The target is a DUF3850 domain-containing protein from Micromonosporaceae.

Target sequence: MRNDPLVKVGDTVSLNTGDYCYGLGRLVLRVTRVDDGAQHPGIEWVHLVGVEVVGGEDQRFRSIVVRADALRRPGAVTRPARRRP

Starting antibody Fv, numbered sequentially along each chain: VH: EVQLVESGGGLVQPGGSLRLSCAASGFTFSSYAMNWVRQAPGKGLEWVGEISKKSQSYTTHYAESVKGRFTISRDDSKNSLYLQMNSLKTEDTAVYYCARLDYRREGYPLYYLGFDPWGQGTTVTVSS VL: DIVMTQTPLSLSVTPGQPASISCKSSQSLLNHDGKSLLNWVLQKPGQSPQRLIYEASNRSSGVPDRFSGSGSGTDFTLKISRVEAEDVGVYYCMQVLAFYTFGQGTKLEIK

Folding the sequences together gives this model.
Amino acid sequence: MRNDPLVKVGDTVSLNTGDYCYGLGRLVLRVTRVDDGAQHPGIEWVHLVGVEVVGGEDQRFRSIVVRADALRRPGAVTRPARRRP
Amino acid sequence: EVQLVESGGGLVQPGGSLRLSCAASGFTFSSYAMNWVRQAPGKGLEWVGEISKKSQSYTTHYAESVKGRFTISRDDSKNSLYLQMNSLKTEDTAVYYCARLDYRREGYPLYYLGFDPWGQGTTVTVSS
Amino acid sequence: DIVMTQTPLSLSVTPGQPASISCKSSQSLLNHDGKSLLNWVLQKPGQSPQRLIYEASNRSSGVPDRFSGSGSGTDFTLKISRVEAEDVGVYYCMQVLAFYTFGQGTKLEIK
């Protein structure tokens, strides 16, 4: 099919102001919904809904549109651990 | 004409199971996320769950009150949405509506606009 | 979870008079572009629910212009400029930011 998805429900994304539309600073979001969003030619965008996290504490729900390149940046997407040694 | 018609409601004992269906017509069913919403007698509306559209890989999401007991599925070739209800409780007694998630087709990004249309509802009674 | 709180829960109105229903959310419903992800839904007696308003202020197709929605963020109002007999029913506000939550409903009756 395709490569692994850039982001899944349950992932945490770490974003800076320029990484998402109308960005207002650093945003840490635990993803609750991934939509296909509208895509612009030549720019790939991902529509996410999730819970904003500040200092390890859940804050509020956010709906954002994120550049795919921002999600490809090392460390931008953190997946929950599934195994326990 | 865009239309949703639920069926499969009835009387069932606690601990029992029931399968609801929703027949869709008048629109491209595979292009829309679909939802179940219920209404207990004399009470308000309560969202039950959603199954996403084909392009979103049919992911499902449930209200906490039904998670683990209810399963939403769909068959796009039959324009049909289903709700499998297991381990039924008296508090599951309600009219169950199917509803289409509407979205903005113009501009970017895609926005969800709530439910339009709603079906006529089918009644589930869970009683000893 | 986002809690939606409606006031009043019941409203009795003389035909031809205005009606106003308030809805408050426990957090902002603003989308990234400044639109508020808030619906108003009407359930007439014995009928299925129907969407009246989306994005806080946009009327659904076929909804008379005597219905208007306003507000942004956390505070929203549905107004009916001149209530008619056909407007009786229960009005729900509904957030669509994080899946879906309904207010308790406001029952509108004609006196």

All structures and binding outcomes here are computed predictions, not measurements.

Light-chain His32 rests against target Val65, and light-chain Tyr100 hydrogen-bonds to target Arg33. True or false: light-chain H32L+Y100Q favors binding relative to its parent, the starting design?

Prediction: False; it disfavors binding, and the parent stays. No reliable pose emerges, but the shorter glutamine may not reach target Arg33.

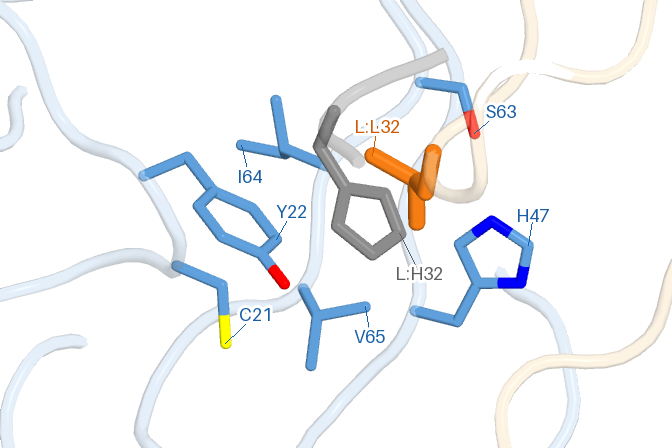
Light-chain H32L near target Tyr22 and Val65, with the old side chain gray, the new one orange and target residues blue. Here and below, any dashes link polar atoms that lie close in one sampled model; the discussion ignores those that don't recur across predictions.

Heavy-chain Lys53 and Gln56 graze target Asp36, while light-chain His32 meets target Val65 and light-chain Leu97 lies against target Phe61 and Ser63. Does heavy-chain K53Y+Q56K with light-chain H32Q+L97F bring stronger binding than the parent's?

Prediction: No, binding weakens, and the edits are dropped. With the pose uncertain, contacts cannot explain the loss.

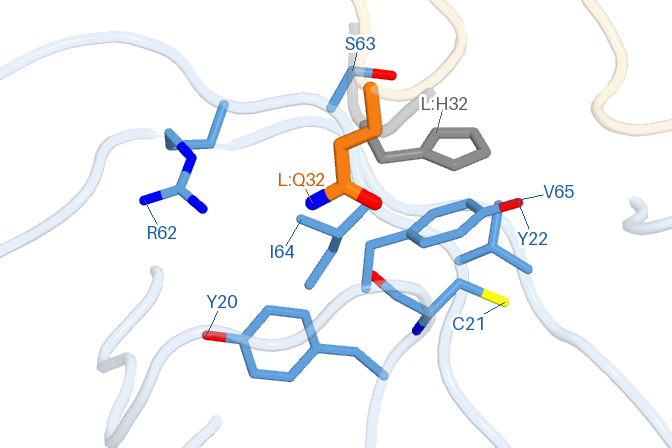
Light-chain H32Q near target Tyr22, Ser63 and Val65.

Heavy-chain Glu50 forms a salt bridge with target Arg33, and heavy-chain Tyr108 leans on target Gly37 and His40. Is heavy-chain E50R+Y108N an upgrade over the parent?

Prediction: No, it's a large downgrade, and the parent stays. The variant cannot be placed reliably. Plausibly, arginine repels target Arg33, while asparagine gives up the ring's packing surface.

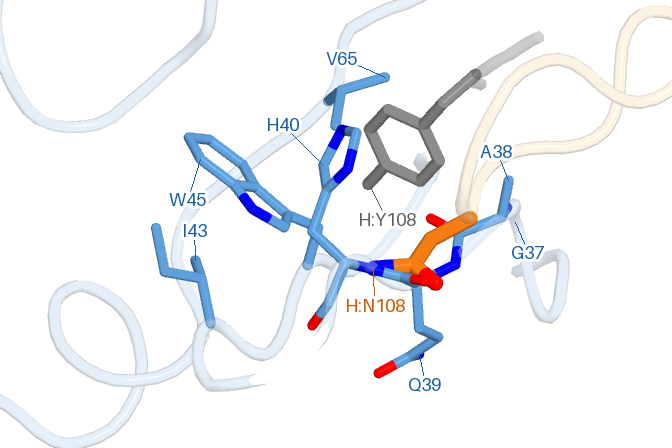
Heavy-chain Y108N, overlaid on the parent's pose, near target Gly37 and His40.

Light-chain Gln27 touches target Phe61 and hydrogen-bonds to its backbone, while light-chain Asn31 hydrogen-bonds to target Ser63. True or false: light-chain Q27L+N31S favors binding over the parent?

Prediction: False; it strongly disfavors binding and is discarded. The new contacts are uncertain, but leucine's side chain cannot hydrogen-bond to the target backbone, which may contribute.

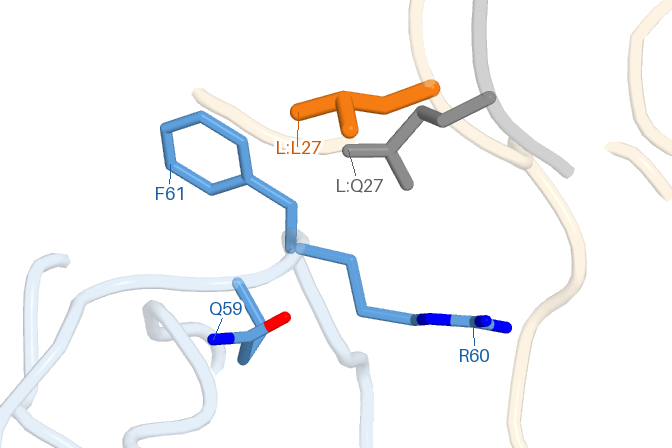
Light-chain Q27L beside target Gln59, Arg60 and Phe61.

Heavy-chain Ser55 hydrogen-bonds to target Asp36, as light-chain Asn31 does to target Ser63. Does heavy-chain S55H with light-chain N31F strengthen binding?

Prediction: No, binding is weaker than in the parent, which stays. There is no dependable pose, though rings may fit poorly where these small polar side chains sit.

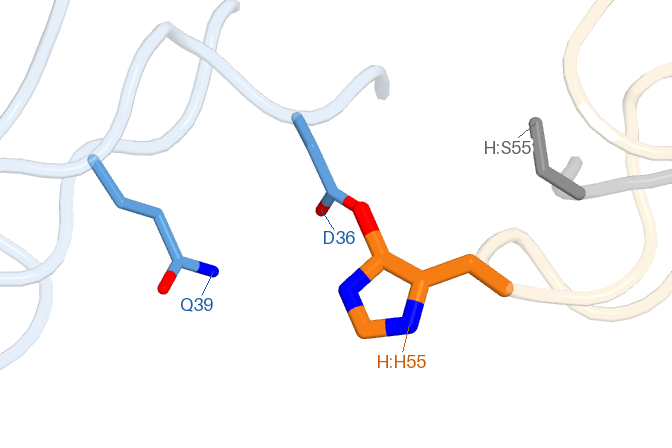
Heavy-chain S55H beside target Asp36 and Gln39.

Heavy-chain Glu50 pairs with target Arg33, heavy-chain Tyr108 contacts target Gly37 and His40, and heavy-chain Tyr112 hydrogen-bonds to target Asp35. Light-chain Leu97 meets target Phe61 and Ser63. Is heavy-chain E50D+Y108N+Y112N with light-chain L97D an upgrade?

Prediction: No, it's a steep downgrade from the parent and is set aside. No trustworthy pose results. Shorter side chains probably lose reach and packing, and aspartate is an unlikely partner for target Phe61.

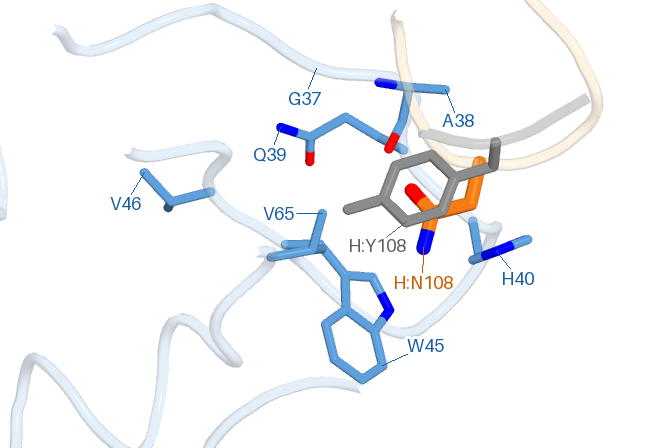
Heavy-chain Y108N, superimposed on the parent's pose, near target Gly37, His40 and Trp45.

Heavy-chain Tyr108, in CDR-H3, sits against target Gly37 and His40, while light-chain Asp33, in CDR-L1, makes no lasting contact. True or false: heavy-chain Y108F with light-chain D33E favors binding over the parent?

Prediction: True, and this variant becomes the parent. Heavy-chain Phe108 nestles among target Cys21, Ala38, His40, Trp45 and Val65, while light-chain Glu33 brushes target Tyr22. Two hydrogen bonds disappear, from the heavy-chain Leu110 backbone to target His47 and from light-chain Asn31 to target Ser63. Shedding the hydroxyl may suit this largely nonpolar patch, although neither edit is tested alone.

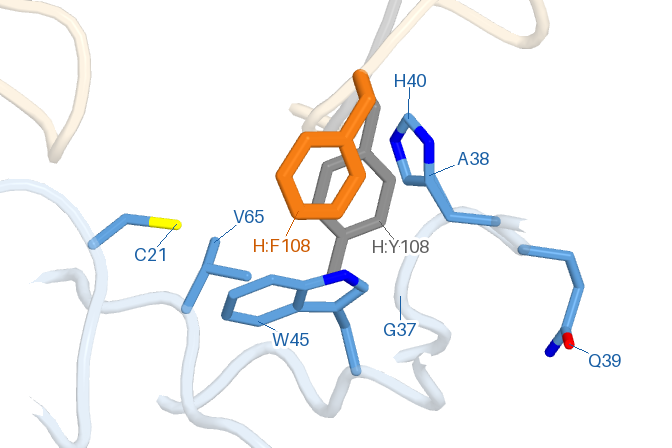
Heavy-chain Y108F among target Cys21, Ala38, His40, Trp45 and Val65.

Heavy-chain Gln56, in CDR-H2, now hydrogen-bonds to target Asp35 and touches Asp36, while light-chain Asn31 skims target Ser63. Does heavy-chain Q56R with light-chain N31D bring stronger binding than the new parent's?

Prediction: Yes, much stronger, and both edits carry forward. Heavy-chain Arg56 forms a salt bridge with target Asp36, lies along target Val34 and Asp35, and hydrogen-bonds to that valine's backbone. Heavy-chain Lys53 gains a salt bridge to target Asp35. Light-chain Asp31 still only skims target Ser63, so added positive charge beside the target's two aspartates seems the likelier cause.

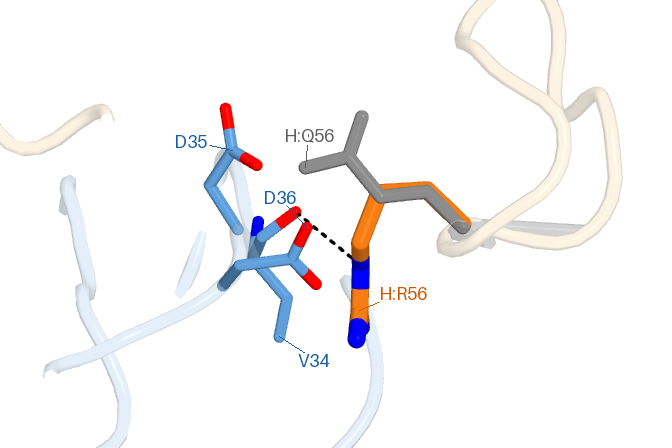
Heavy-chain Q56R beside target Val34, Asp35 and Asp36.

Heavy-chain Lys53 and Arg56 engage that acidic pair, heavy-chain Phe108 touches target Ala38, and light-chain Gln27 contacts target Arg60 and Phe61. Is heavy-chain K53R+R56H+F108Y with light-chain Q27R an upgrade over the parent?

Prediction: No, it's a major downgrade, and the parent stays. The pose is unresolved. Mostly neutral histidine probably forfeits a salt bridge, and light-chain Arg27 may repel target Arg60.

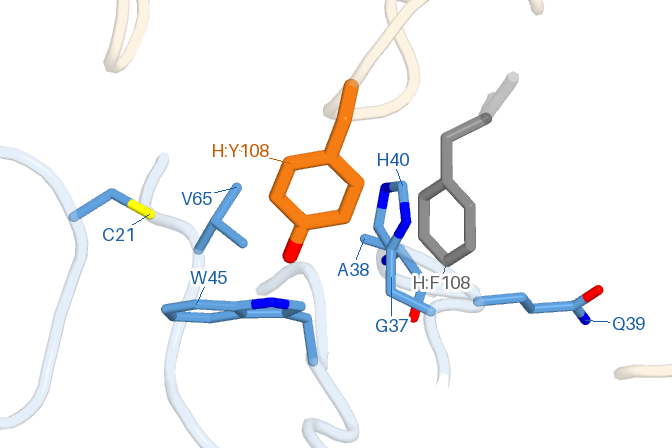
Heavy-chain F108Y, overlaid on the parent's pose, near target Ala38, His40 and Trp45.

Heavy-chain Lys53 pairs with target Asp35 and Asp36, and heavy-chain Leu110 touches target Gly37. Light-chain Gln27 and Leu97 both meet target Phe61. True or false: heavy-chain K53R+L110K with light-chain Q27W+L97Y favors binding over the parent?

Prediction: False; binding suffers greatly, and nothing is kept. Without a reliable pose, crowding of target Phe61 by two bulky rings is only a possible explanation.

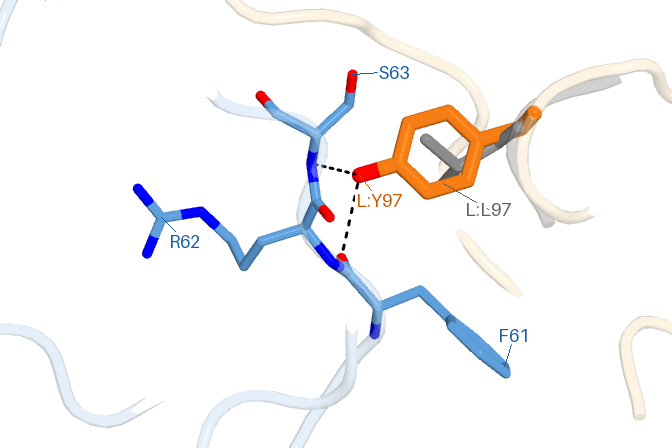
Light-chain L97Y beside target Phe61, Arg62 and Ser63.

Heavy-chain Tyr103 has no consistent target contact, while light-chain Phe99, in CDR-L3, presses against target Arg33. Does heavy-chain Y103K with light-chain F99L strengthen binding over the parent?

Prediction: No, binding weakens, so the parent remains. Heavy-chain Lys103 also finds no steady partner, and light-chain Leu99 scarcely reaches target Arg33. A flat ring likely supports that arginine better than leucine does.

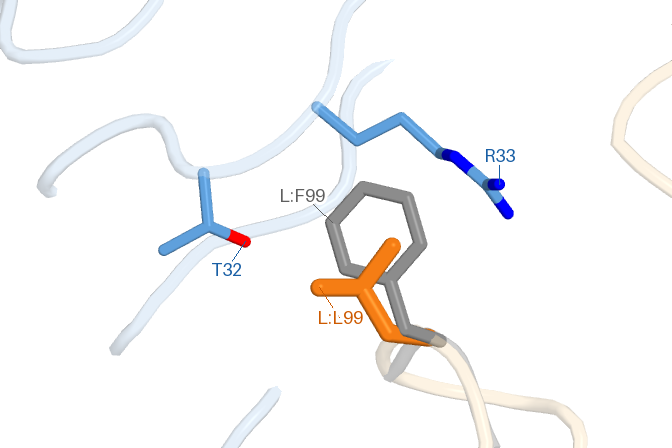
Light-chain F99L beside target Thr32 and Arg33.

Heavy-chain Arg56 engages target Val34 through Asp36, while heavy-chain Pro109 has no stable contact. Light-chain His32 runs along target Ser63 through Val65, and light-chain Phe99 meets target Arg33. Is heavy-chain R56Y+P109I with light-chain H32P+F99K an upgrade?

Prediction: No, it's a severe downgrade from the parent and is dropped. The binder docks differently, with neither edited heavy-chain residue in steady contact. Light-chain Pro32 meets target Cys21, Trp45 and Val65, while light-chain Lys99 touches target Thr17 and Leu24 and shares a backbone hydrogen bond with target Gly23. Losing a salt bridge and placing lysine near target Arg33 may undermine the original pose.

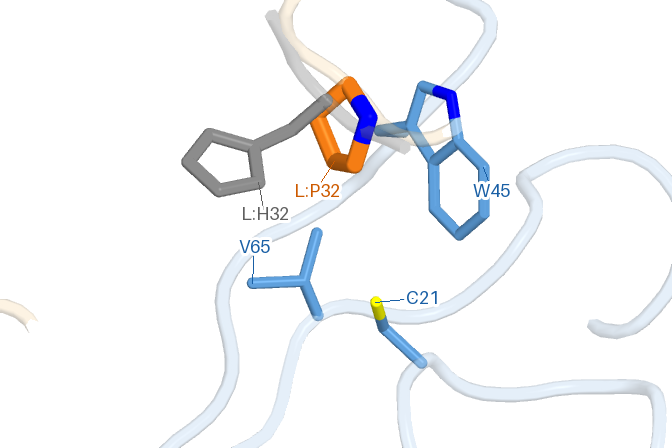
Light-chain H32P, with the parent overlaid on the variant's pose, near target Cys21, Trp45 and Val65.

Heavy-chain Leu110 touches target Gly37. Light-chain His32 contacts target Ile64 and Val65 and shares a backbone hydrogen bond with target Ser63. Heavy-chain Arg104 and light-chain Val96 lack steady contacts. True or false: heavy-chain R104Y+L110S with light-chain H32F+V96T favors binding over the parent?

Prediction: True, and all four edits enter the parent. Heavy-chain Ser110 hydrogen-bonds to target Asp35 and, through its backbone, to target His47. Light-chain Phe32 settles against target Tyr22 and Val65, while the other two edited residues remain unengaged. A small hydroxyl beside an acid and a ring against hydrophobic side chains could both help.

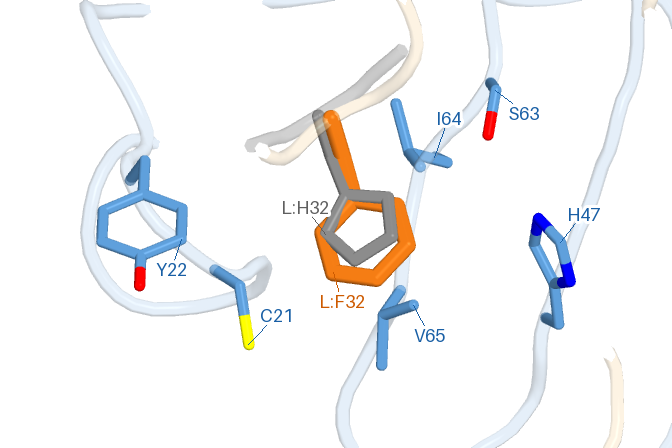
Light-chain H32F near target Tyr22, Ser63 and Val65.

Heavy-chain Tyr112 lies against target Arg33, Asp35 and His47, hydrogen-bonding to the aspartate. Light-chain Gln27 still bonds to the target Phe61 backbone. Does heavy-chain Y112W with light-chain Q27W bring stronger binding than the parent's?

Prediction: No, binding weakens sharply, and the parent stays. Heavy-chain Trp112 keeps tyrosine's contacts and adds target Val49. Light-chain Trp27 spans target Gln59 through Phe61 but lacks the backbone bond, and light-chain Leu97 loses target Phe61. Disruption there probably outweighs contacts gained elsewhere.

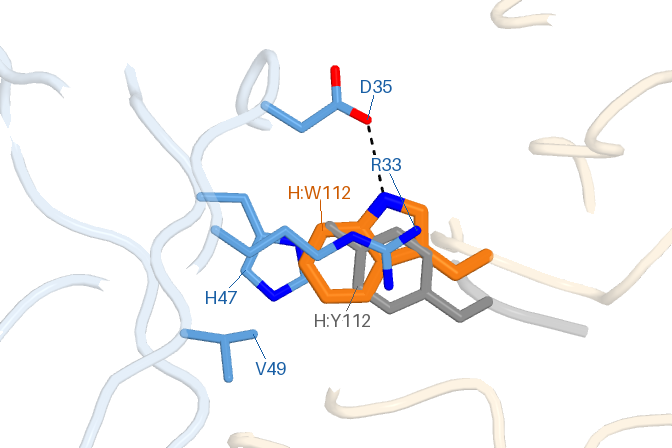
Heavy-chain Y112W among target Arg33, Asp35, His47 and Val49.

Heavy-chain Arg56 forms a salt bridge with target Asp36, and heavy-chain Ser110 hydrogen-bonds to target Asp35 and His47. Is heavy-chain R56Y+S110L an upgrade over the parent?

Prediction: No, it's a downgrade and is not kept. Heavy-chain Tyr56 hydrogen-bonds to the backbone of target Asp35 and Asp36 but offers no charge, and heavy-chain Leu110 retains only the backbone bond to target His47. Heavy-chain Lys53 and Ser55 also lose their bonds to target Asp36. Poorer pairing with the acidic side chains likely explains the decline.

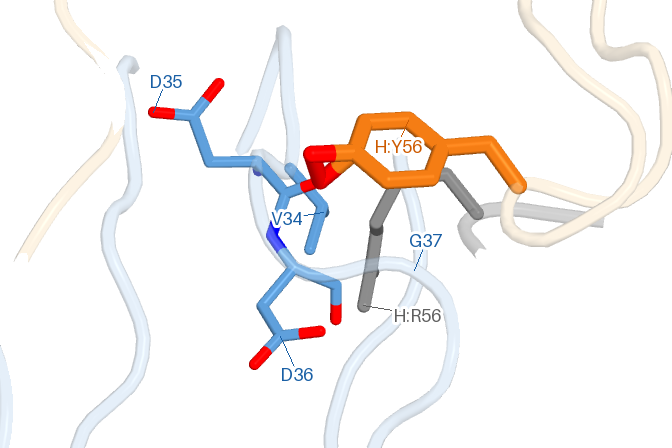
Heavy-chain R56Y beside target Val34, Asp35, Asp36 and Gly37.

The best design overall carries heavy-chain Q56R+R104Y+Y108F+L110S and light-chain N31D+H32F+D33E+V96T. Its interface is confidently modelled, and it is predicted to bind far better than the start.

Final sequence: VH: EVQLVESGGGLVQPGGSLRLSCAASGFTFSSYAMNWVRQAPGKGLEWVGEISKKSRSYTTHYAESVKGRFTISRDDSKNSLYLQMNSLKTEDTAVYYCARLDYYREGFPSYYLGFDPWGQGTTVTVSS VL: DIVMTQTPLSLSVTPGQPASISCKSSQSLLDFEGKSLLNWVLQKPGQSPQRLIYEASNRSSGVPDRFSGSGSGTDFTLKISRVEAEDVGVYYCMQTLAFYTFGQGTKLEIK

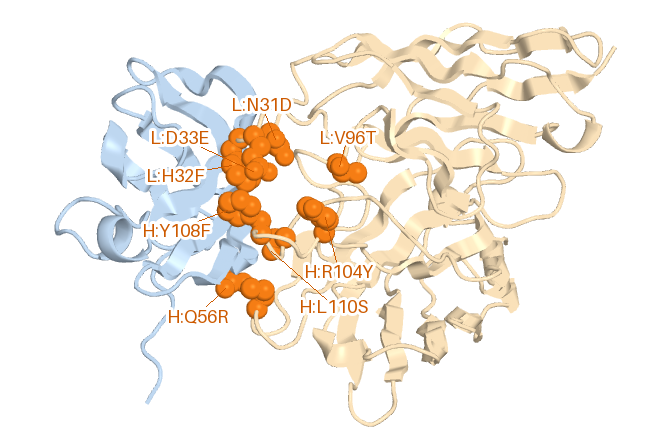
The final complex, with the target pale blue, the binder pale orange and side chains that differ from the start as orange spheres.

What does this target want from a binder?

Edits always come in groups here, so individual preferences are inferences. At target Asp35 and Asp36, the predictions favor positive charge from heavy-chain Lys53 and Arg56, supported by hydroxyls from heavy-chain Ser55, Ser110 and Tyr112. At target Arg33, they favor an acid, a ring and a hydrogen-bond partner, supplied by heavy-chain Glu50 and light-chain Phe99 and Tyr100.

Around target Phe61, they favor the backbone-binding amide of light-chain Gln27 and modest nonpolar side chains at light-chain Ile2, Leu97 and Ala98. Phenylalanine appears to suit heavy-chain position 108, by target Ala38, and light-chain position 32, by target Tyr22 and Val65.

The predictions disfavor variants that put positive charge near target Arg33, remove it near target Asp36, replace light-chain Gln27, or bring bulky rings or charges up against target Phe61.